The target is a toxin of the RelE/ParE family, from a type II toxin-antitoxin system of an unclassified Mesorhizobium. The site lay mainly on helices, with one strand and a loop contributing, and offered both nonpolar and charged side chains.

Target sequence, possibly one domain of the protein: MRLVWTTSAKQDLGEIVTYIWYDSPSAAKRIRERVEKTTRYLRSQPYMGRVGELPDTREAFVPPSYRIVYRISDGTVSILRVLHTSRQWPPGPDAPADESS

Starting binder, a 124-residue nanobody (VHH): EVQLVESGGGLVRAGGSLRLSCAASLRSFSSIKGYIGWFRQDPGKEREFVAAIRLSSDGTSYPDSVKGRFTISKDNARNAVYLQMNNLKPEDTAVYYCAVEIWLDNGISSEDYWGQGTQVTVSS

Modelled complex:
């Protein structure tokens, strides 16, 4: 299947990598590589993730503490968000509205 | 392809200082997302992170083992990075490698390059 990243998902990954980098550049590299590897698996096995909280979404776990929120539509896997597993998703009532592509 | 050349290693007594240099064949640090830094390794052990500085900004990172003793800096005009090592201890003895990690497509992928290493030996 075709794989695309939304702007929000790219921004999520950049923030995660930068946050971890200040503690450990090696750990930041490992999580980036695991996220990329998981998205490659989603291209060939798009239903491997669990059904997500939002309609028409699914979630794939990225060890040790991250998840990918994605959608399958029209032969395309769209990476919507990359989140720490402790982060509330969907956002609470006071969170800014997200725009997904 | 990026080439990295380390210099400045050698033998020093405990409590002494050394300054390592790494010359990079990059066009301009300020236009590149990612970091350049130093790792060290003893034979038979895993490579250990020592210090890093962002290429396009001044953000730095150090592990607790060297914090306060080691300082990383860069010279954008020379495309060079430096590691000032003060109050050296015998446990700082290792081969020190310069490395660069270039982040592509907002960090979705990267290109990694390594130097050949320079030996630092700290005698008691």
């Amino acid at each position: 299947m075709r794989l695309v990243w939304t702007t929000s998902a790219k921004q999520d990954l950049g923030e995660i990598v930068t946050y971890i980098w200040y503690d450990s550049p090696s750990a930041a590299k490992r999580i980036r590589e695991r996220v990329e590897k998981t998205t490659r698996y989603l291209r060939s096995q798009p239903y491997m993730g669990r059904v997500g909280e939002l309609p028409d979404t699914r979630e794939a776990f990225v060890p040790p503490s991250y998840r990918i929120v994605y959608r399958i539509s029209d032969g395309t896997v769209s990476i919507l968000r990359v989140l720490h597993t402790s982060r509330q998703w969907p956002p609470g009532p006071d969170a800014p509205a997200d725009e997904s592509s | 392809e990026v080439q990295l050349v380390e210099s400045g290693g050698g033998l020093v007594r405990a409590g002494g200082s050394l300054r390592l240099s790494c010359a990079a064949s990059l066009r301009s640090f300020s236009s590149i997302k990612g970091y350049i830094g130093w790792f060290r390794q003893d034979p038979g052990k895993e490579r250990e992170f020592v210090a890093a500085i962002r290429l396009s900004s001044d953000g730095t990172s150090y592990p607790d083992s060297v914090k306060g003793r080691f300082t990383i800096s860069k010279d954008n005009a020379r495309n060079a990075v430096y590691l000032q090592m003060n109050n050296l201890k015998p446990e700082d003895t290792a081969v020190y490698y310069c490395a660069v990690e270039i982040w592509l497509d907002n960090g979705i992928s990267s290109e990694d390059y390594w130097g050949q290493g320079t030996q630092v030996t700290v005698s008691s």

Residues are numbered sequentially along each chain, not by an antibody scheme. Every structure and every effect on binding described here came from computation, not experiment.

In the starting model, the nanobody's Y35 (CDR1), F49 (framework) and A52, R54 and S61 (CDR2) gathered around the target's W21, Y22 and P25. Its CDR3 reached the target's W5, K10, V17, W21, K29 and R32. Each mutant was built on and compared with the baseline, the best design up to that point.

## Mutant 1: D112→Y

Of the two, the baseline and the D112→Y mutant, the better predicted binder was the baseline. D112, in CDR3, had formed a salt bridge with the target's K29. Tyrosine removed the negative charge and added a bulky ring, but no reliable pose emerged to show which change mattered. The aspartate stayed.

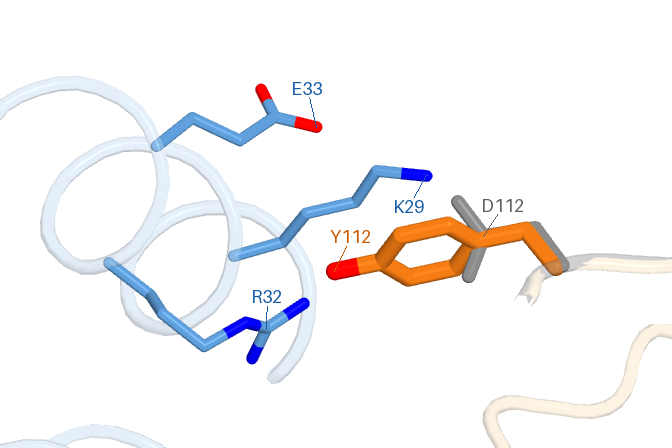
D112→Y laid onto the earlier design's pose, with the old side chain gray, the new one orange and the target's K29, R32 and E33 blue. Here and below, any dashes link polar atoms that lie close in one sampled model; a bond that most other predictions lack is treated as absent in the text.

## Mutant 2: G107→F

Versus the baseline, G107→F was predicted to bind far better. The CDR3 glycine had offered only a backbone hydrogen bond to the target's R32. Phenylalanine lay against the target's L13, G14, V17 and T18, while the binder's I108 took over the backbone bond to R32. A helical glycine such as G14 leaves room for a flat ring, and covering this largely nonpolar patch probably drove the gain. This mutant became the baseline.

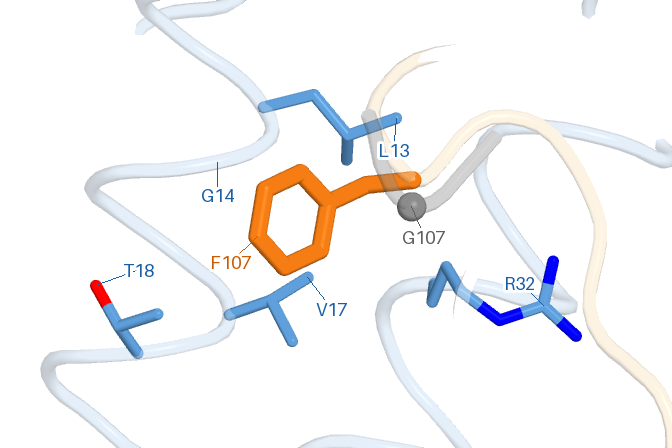
G107→F with the target's L13, G14, V17, T18 and R32.

## Mutant 3: A52→V + F107→Y + I108→V

Predicted binding under A52→V + F107→Y + I108→V was impaired. Y107 and V108 kept their predecessors' contacts, and V52 touched the target's P25 as well as W21. The binder's D105 gained a salt bridge to K10, but its S61 lost contact with P25 and a hydrogen bond to the W21 backbone. Valine may have crowded that corner, though no substitution was isolated. None was kept.

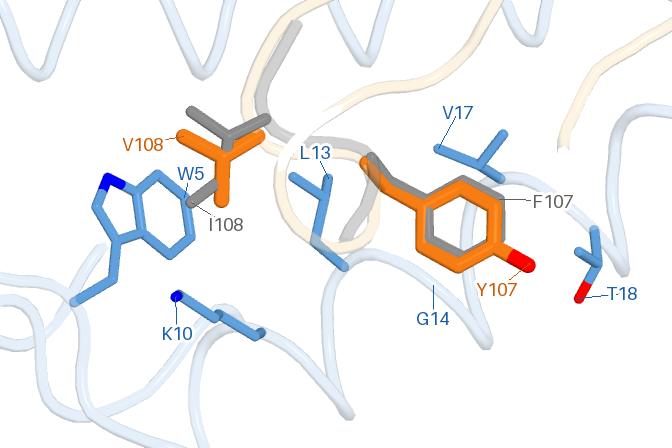
F107→Y and I108→V with the target's W5, K10, L13, G14, V17 and T18.

## Mutant 4: D105→Y

For this binder, D105→Y was predicted to hinder binding. Neither residue at this CDR3 position made a lasting target contact, so the contacts did not explain the result. D105 had paired with the target's K10 in other models, so its charge may still have been useful. It was retained.

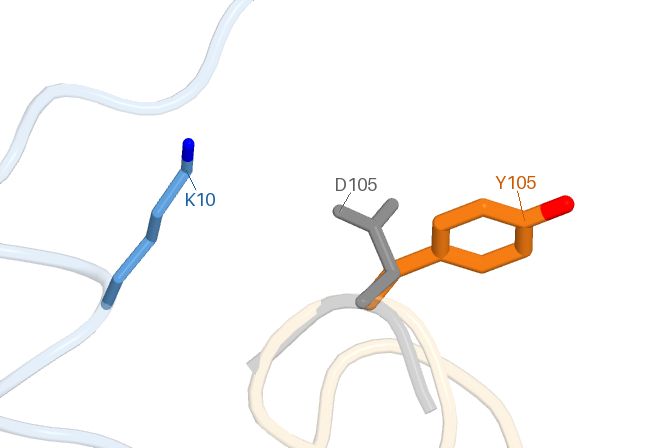
D105→Y with the target's K10.

## Mutant 5: D112→G

Between the baseline and D112→G, the prediction favored the baseline by a wide margin. Glycine escaped the like charge of the target's nearby E33, but gave up the salt bridge to K29 and made no stable contact in return. It may also have loosened the loop. The baseline stood.

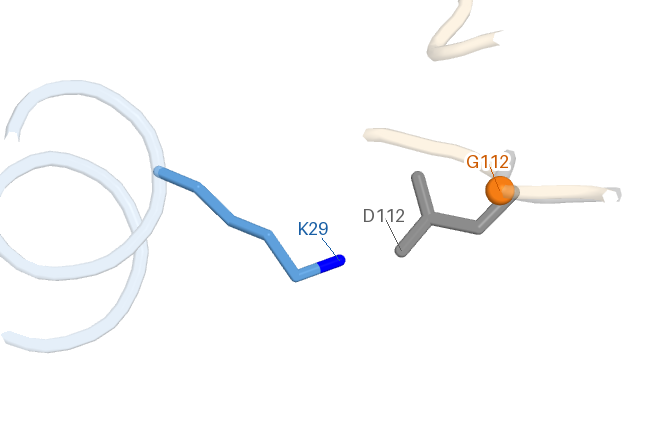
D112→G with the target's K29.

## Mutant 6: K33→N + R54→L + I108→L

Against the baseline, K33→N + R54→L + I108→L was expected to bind better. Position 33, in CDR1, had no steady target contact either way. L54 rested on the target's W21 as arginine had, and L108 kept W5 and the backbone bond to R32 but left K10. The binder's F107 gained a backbone bond to R32 and lost T18, while its E101 lost a salt bridge to R32.

Leucine suits a tryptophan face, and shedding two positive charges may have helped near a site carrying lysines and arginine. The credit could not be divided, and all three substitutions were carried forward.

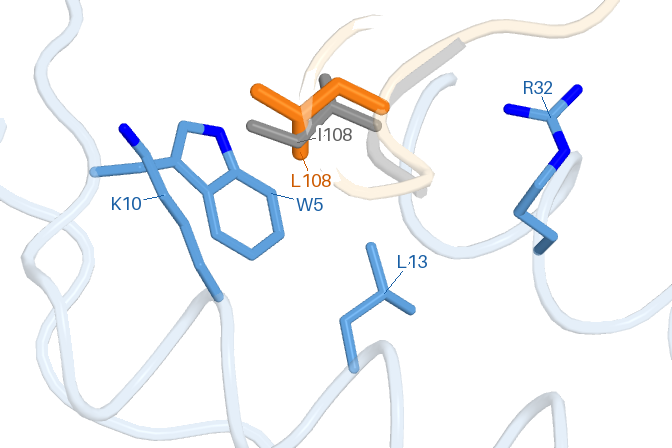
I108→L with the target's W5, K10, L13 and R32.

## Mutant 7: I102→L + L108→V

Modelled binding improved with I102→L + L108→V. Position 102, in CDR3, had no steady target contact before or after. V108 touched both W5 and K10 of the target and kept the backbone bond to R32, and the binder's D105 paired with K10 again. A compact side chain may have let the loop settle, although valine here had also been part of mutant 3, and L102 could have acted indirectly. Both substitutions entered the baseline.

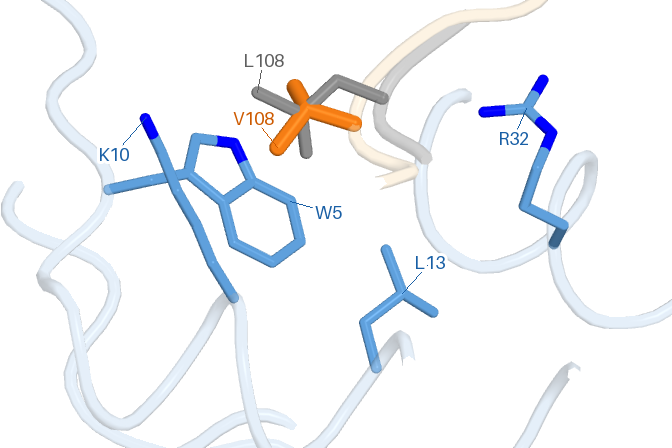
L108→V with the target's W5, K10, L13 and R32.

## Mutant 8: V108→F + S110→Q

V108→F + S110→Q was predicted to hinder binding severely. F108 kept the target's W5 and reached L13, V35 and E36, but lost K10 and the backbone bond to R32. The binder's F107 also slipped off V17. Q110 still packed against and hydrogen-bonded to R32, as serine had, and the binder's E101 gained a salt bridge to K29. The larger side chains may have displaced the loop, outweighing the new contacts. Both were discarded.

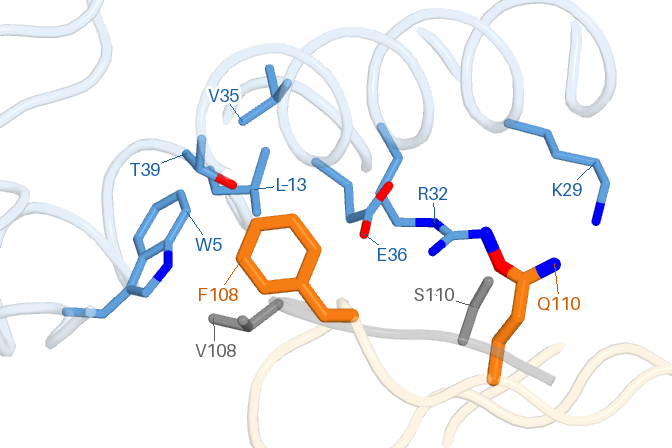
V108→F and S110→Q with the target's W5, L13, R32, V35 and E36.

## Mutant 9: F107→D

Of the baseline and F107→D, the baseline was by far the better predicted binder. Aspartate held none of the ring's contacts with the target's L13, G14 and V17, nor the backbone bond to R32. The binder's E101 picked up K29 and a salt bridge to R32, which did not compensate. A carboxylate is costly to strip of water and probably found no partner on this nonpolar patch. F107 stayed.

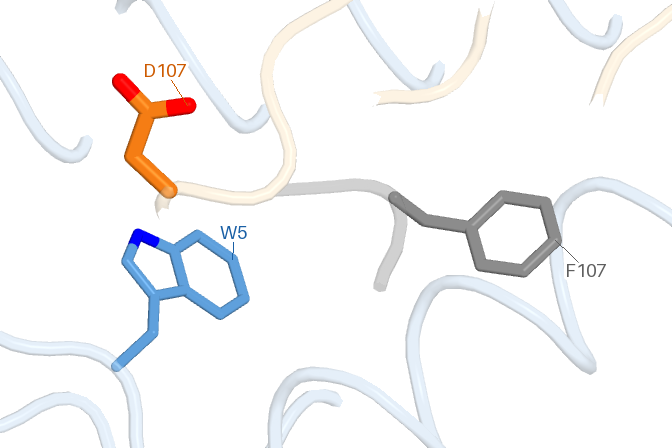
F107→D, with the old binder laid onto the new pose and the target's W5 drawn.

## Mutant 10: L54→S + V108→I + S110→G

Relative to the baseline, L54→S + V108→I + S110→G was computed to bind far worse. No dependable pose was found. Serine offered less nonpolar surface for the target's W21, and glycine removed the side chain that had engaged R32. Either could have mattered, as could the larger I108. The baseline was unchanged.

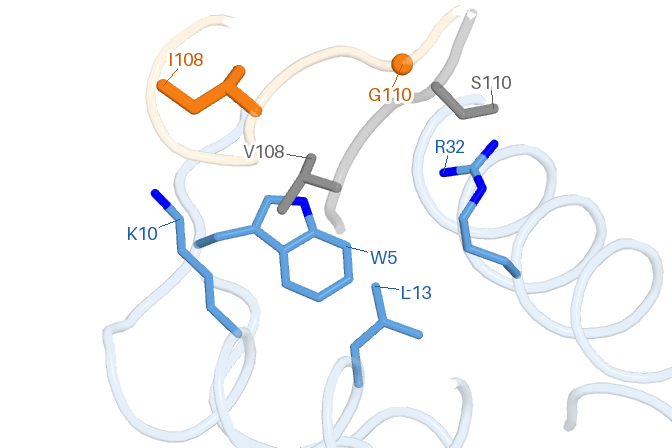
V108→I and S110→G laid onto the earlier design's pose, with the target's W5, K10, L13 and R32.

## Mutant 11: D112→L

Predicted binding under D112→L was essentially preserved. Leucine traded the salt bridge with the target's K29 for packing against the same residue, and removed the like charge beside E33. Lysine has a long hydrocarbon stem, so a nonpolar partner can suit it too. With glycine and tyrosine both faring worse, the position seemed to need a moderately sized side chain that engaged K29. With no clear gain, D112 remained.

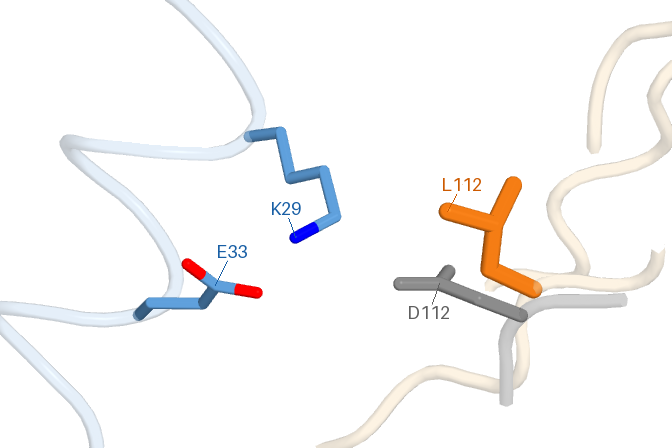
D112→L with the target's K29 and E33.

## Mutant 12: W103→F + V108→R + S109→K

In the prediction, W103→F + V108→R + S109→K greatly hindered binding. F103 only grazed the target's V17 and W21, which tryptophan had covered. R108 touched W5, K10 and L13 but put a positive charge beside K10, and K109, like the serine before it, hardly met R32. The binder lost the D105 salt bridge and both backbone bonds to R32, though its E101 paired with K29. Reduced packing and charge repulsion were both plausible causes. All three substitutions were dropped.

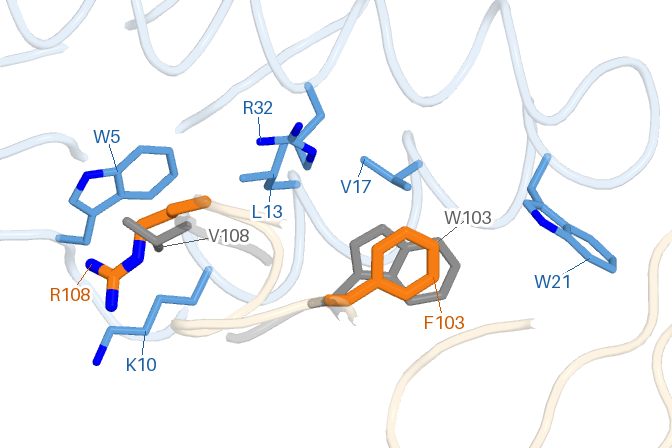
V108→R and W103→F with the target's W5, K10, L13, V17, W21 and R32.

## Mutant 13: F107→W + S110→Q

Compared with F107→W + S110→Q, the baseline was predicted to be much the better binder. W107 kept the target's L13 and G14 and the backbone bond to R32, but missed V17. Q110 preserved serine's contacts with R32. These small differences did not readily explain so large a drop. The indole may have fitted poorly, but Q110, shared with mutant 8, was also suspect. Neither was adopted.

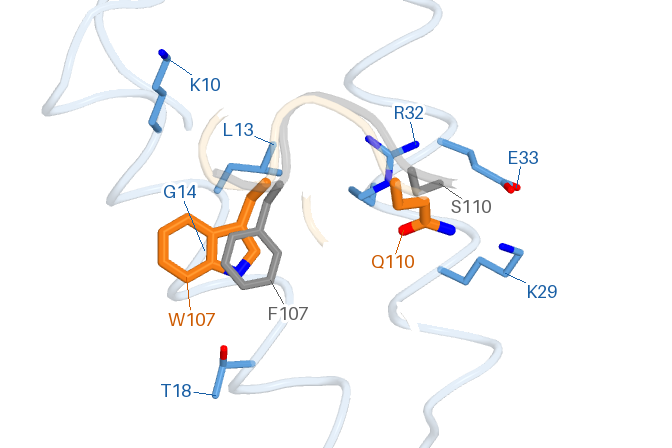
F107→W and S110→Q with the target's L13, G14, T18 and R32.

## Mutant 14: L54→G + S109→N + S110→A

Versus the baseline, L54→G + S109→N + S110→A was expected to bind far worse. The model could not place it with confidence. As in mutant 10, the binder lost both the leucine on the target's W21 and the hydroxyl available to R32. S109 had only brushed R32 and E36, but an effect of asparagine could not be excluded. The baseline was kept.

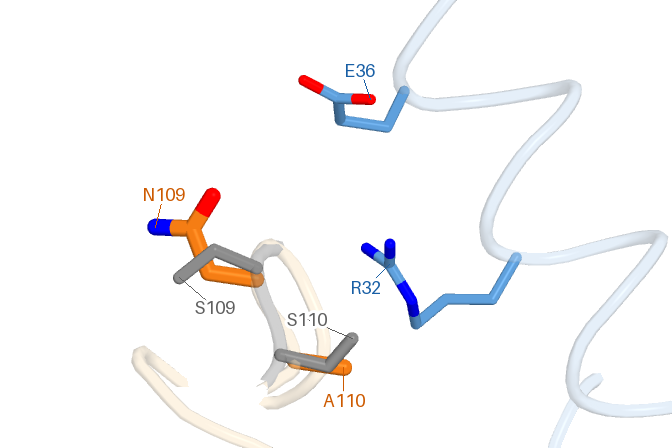
S110→A and S109→N with the target's R32 and E36.

## Mutant 15: L54→F + F107→Y + S110→R

Computed binding under L54→F + F107→Y + S110→R was strongly impaired. Without a trustworthy pose, any explanation was tentative. Arginine at 110 would have faced the target's R32 with a like charge, while the other two substitutions added bulk by W21 and a hydroxyl by the nonpolar patch. None was carried forward.

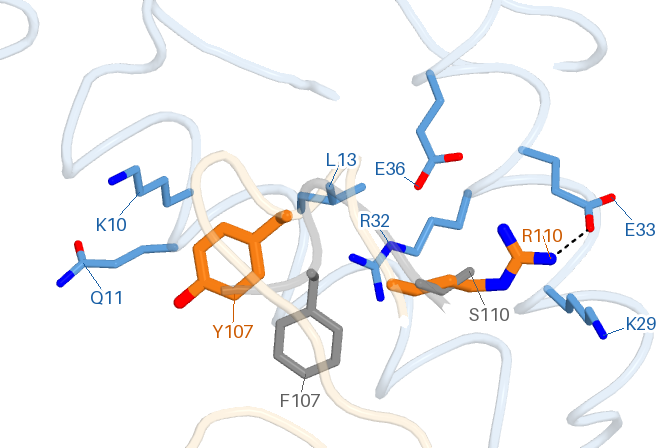
F107→Y and S110→R with the target's K10, L13, K29, R32 and E36.

## Mutant 16: F107→G + V108→I

For this binder, F107→G + V108→I was predicted to hinder binding sharply. These substitutions restored both starting residues. G107 scarcely reached the target's L13 and R32, and I108 kept W5 and K10 but lost its backbone bond to R32. The binder's E101 gained only a contact with K29. Given mutant 2, the missing ring was the likely main cause. The baseline stood.

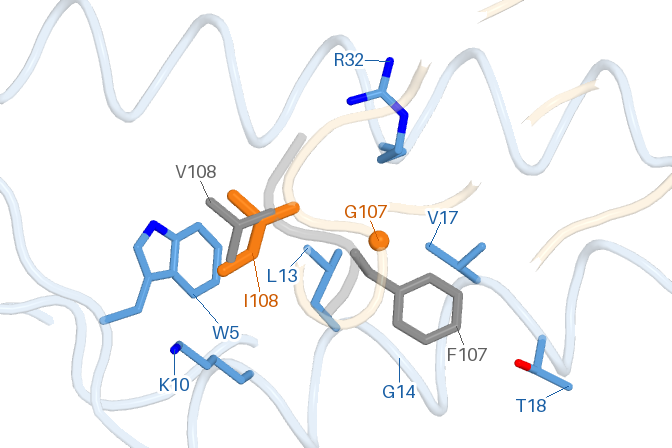
F107→G and V108→I with the target's W5, K10, L13, G14, V17 and R32.

## The resulting design

The best design was mutant 7, which differed from the start by K33→N + R54→L + I102→L + G107→F + I108→V. It had a confidently modelled interface and was predicted to bind far better than the starting nanobody.

Final sequence: EVQLVESGGGLVRAGGSLRLSCAASLRSFSSINGYIGWFRQDPGKEREFVAAILLSSDGTSYPDSVKGRFTISKDNARNAVYLQMNNLKPEDTAVYYCAVELWLDNFVSSEDYWGQGTQVTVSS

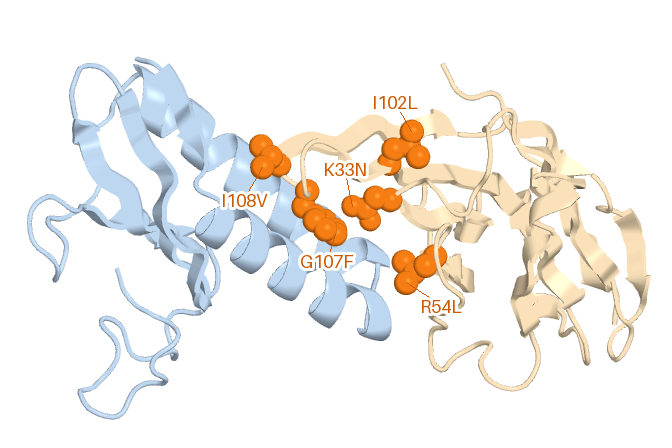
The whole final complex, with the target pale blue, the binder pale orange and the side chains that differ from the start as orange spheres.

## What this target wants

The predictions favored, above all, phenylalanine at binder position 107, covering the target's L13, G14 and V17. Next to it they favored a compact nonpolar residue, V108, against W5 and K10, with both backbones hydrogen-bonded to R32. The target's W21 and P25 formed a second anchor, enclosed by the binder's Y35, F49, A52, L54, S61 and W103, though none of these was tested alone.

Among the polar positions, the predictions favored the binder's D105 near K10, and either aspartate or leucine at 112 against K29. The small S110 hydrogen-bonded to R32, and every mutant that replaced it fared far worse, always with other substitutions present.

The clearest things to avoid were glycine or aspartate at 107, glycine or tyrosine at 112, and tyrosine at 105. Combined mutants also argued, less directly, against larger rings at 107, bulk at 108, smaller side chains at 54 and 103, and positive charges facing the target's K10 or R32.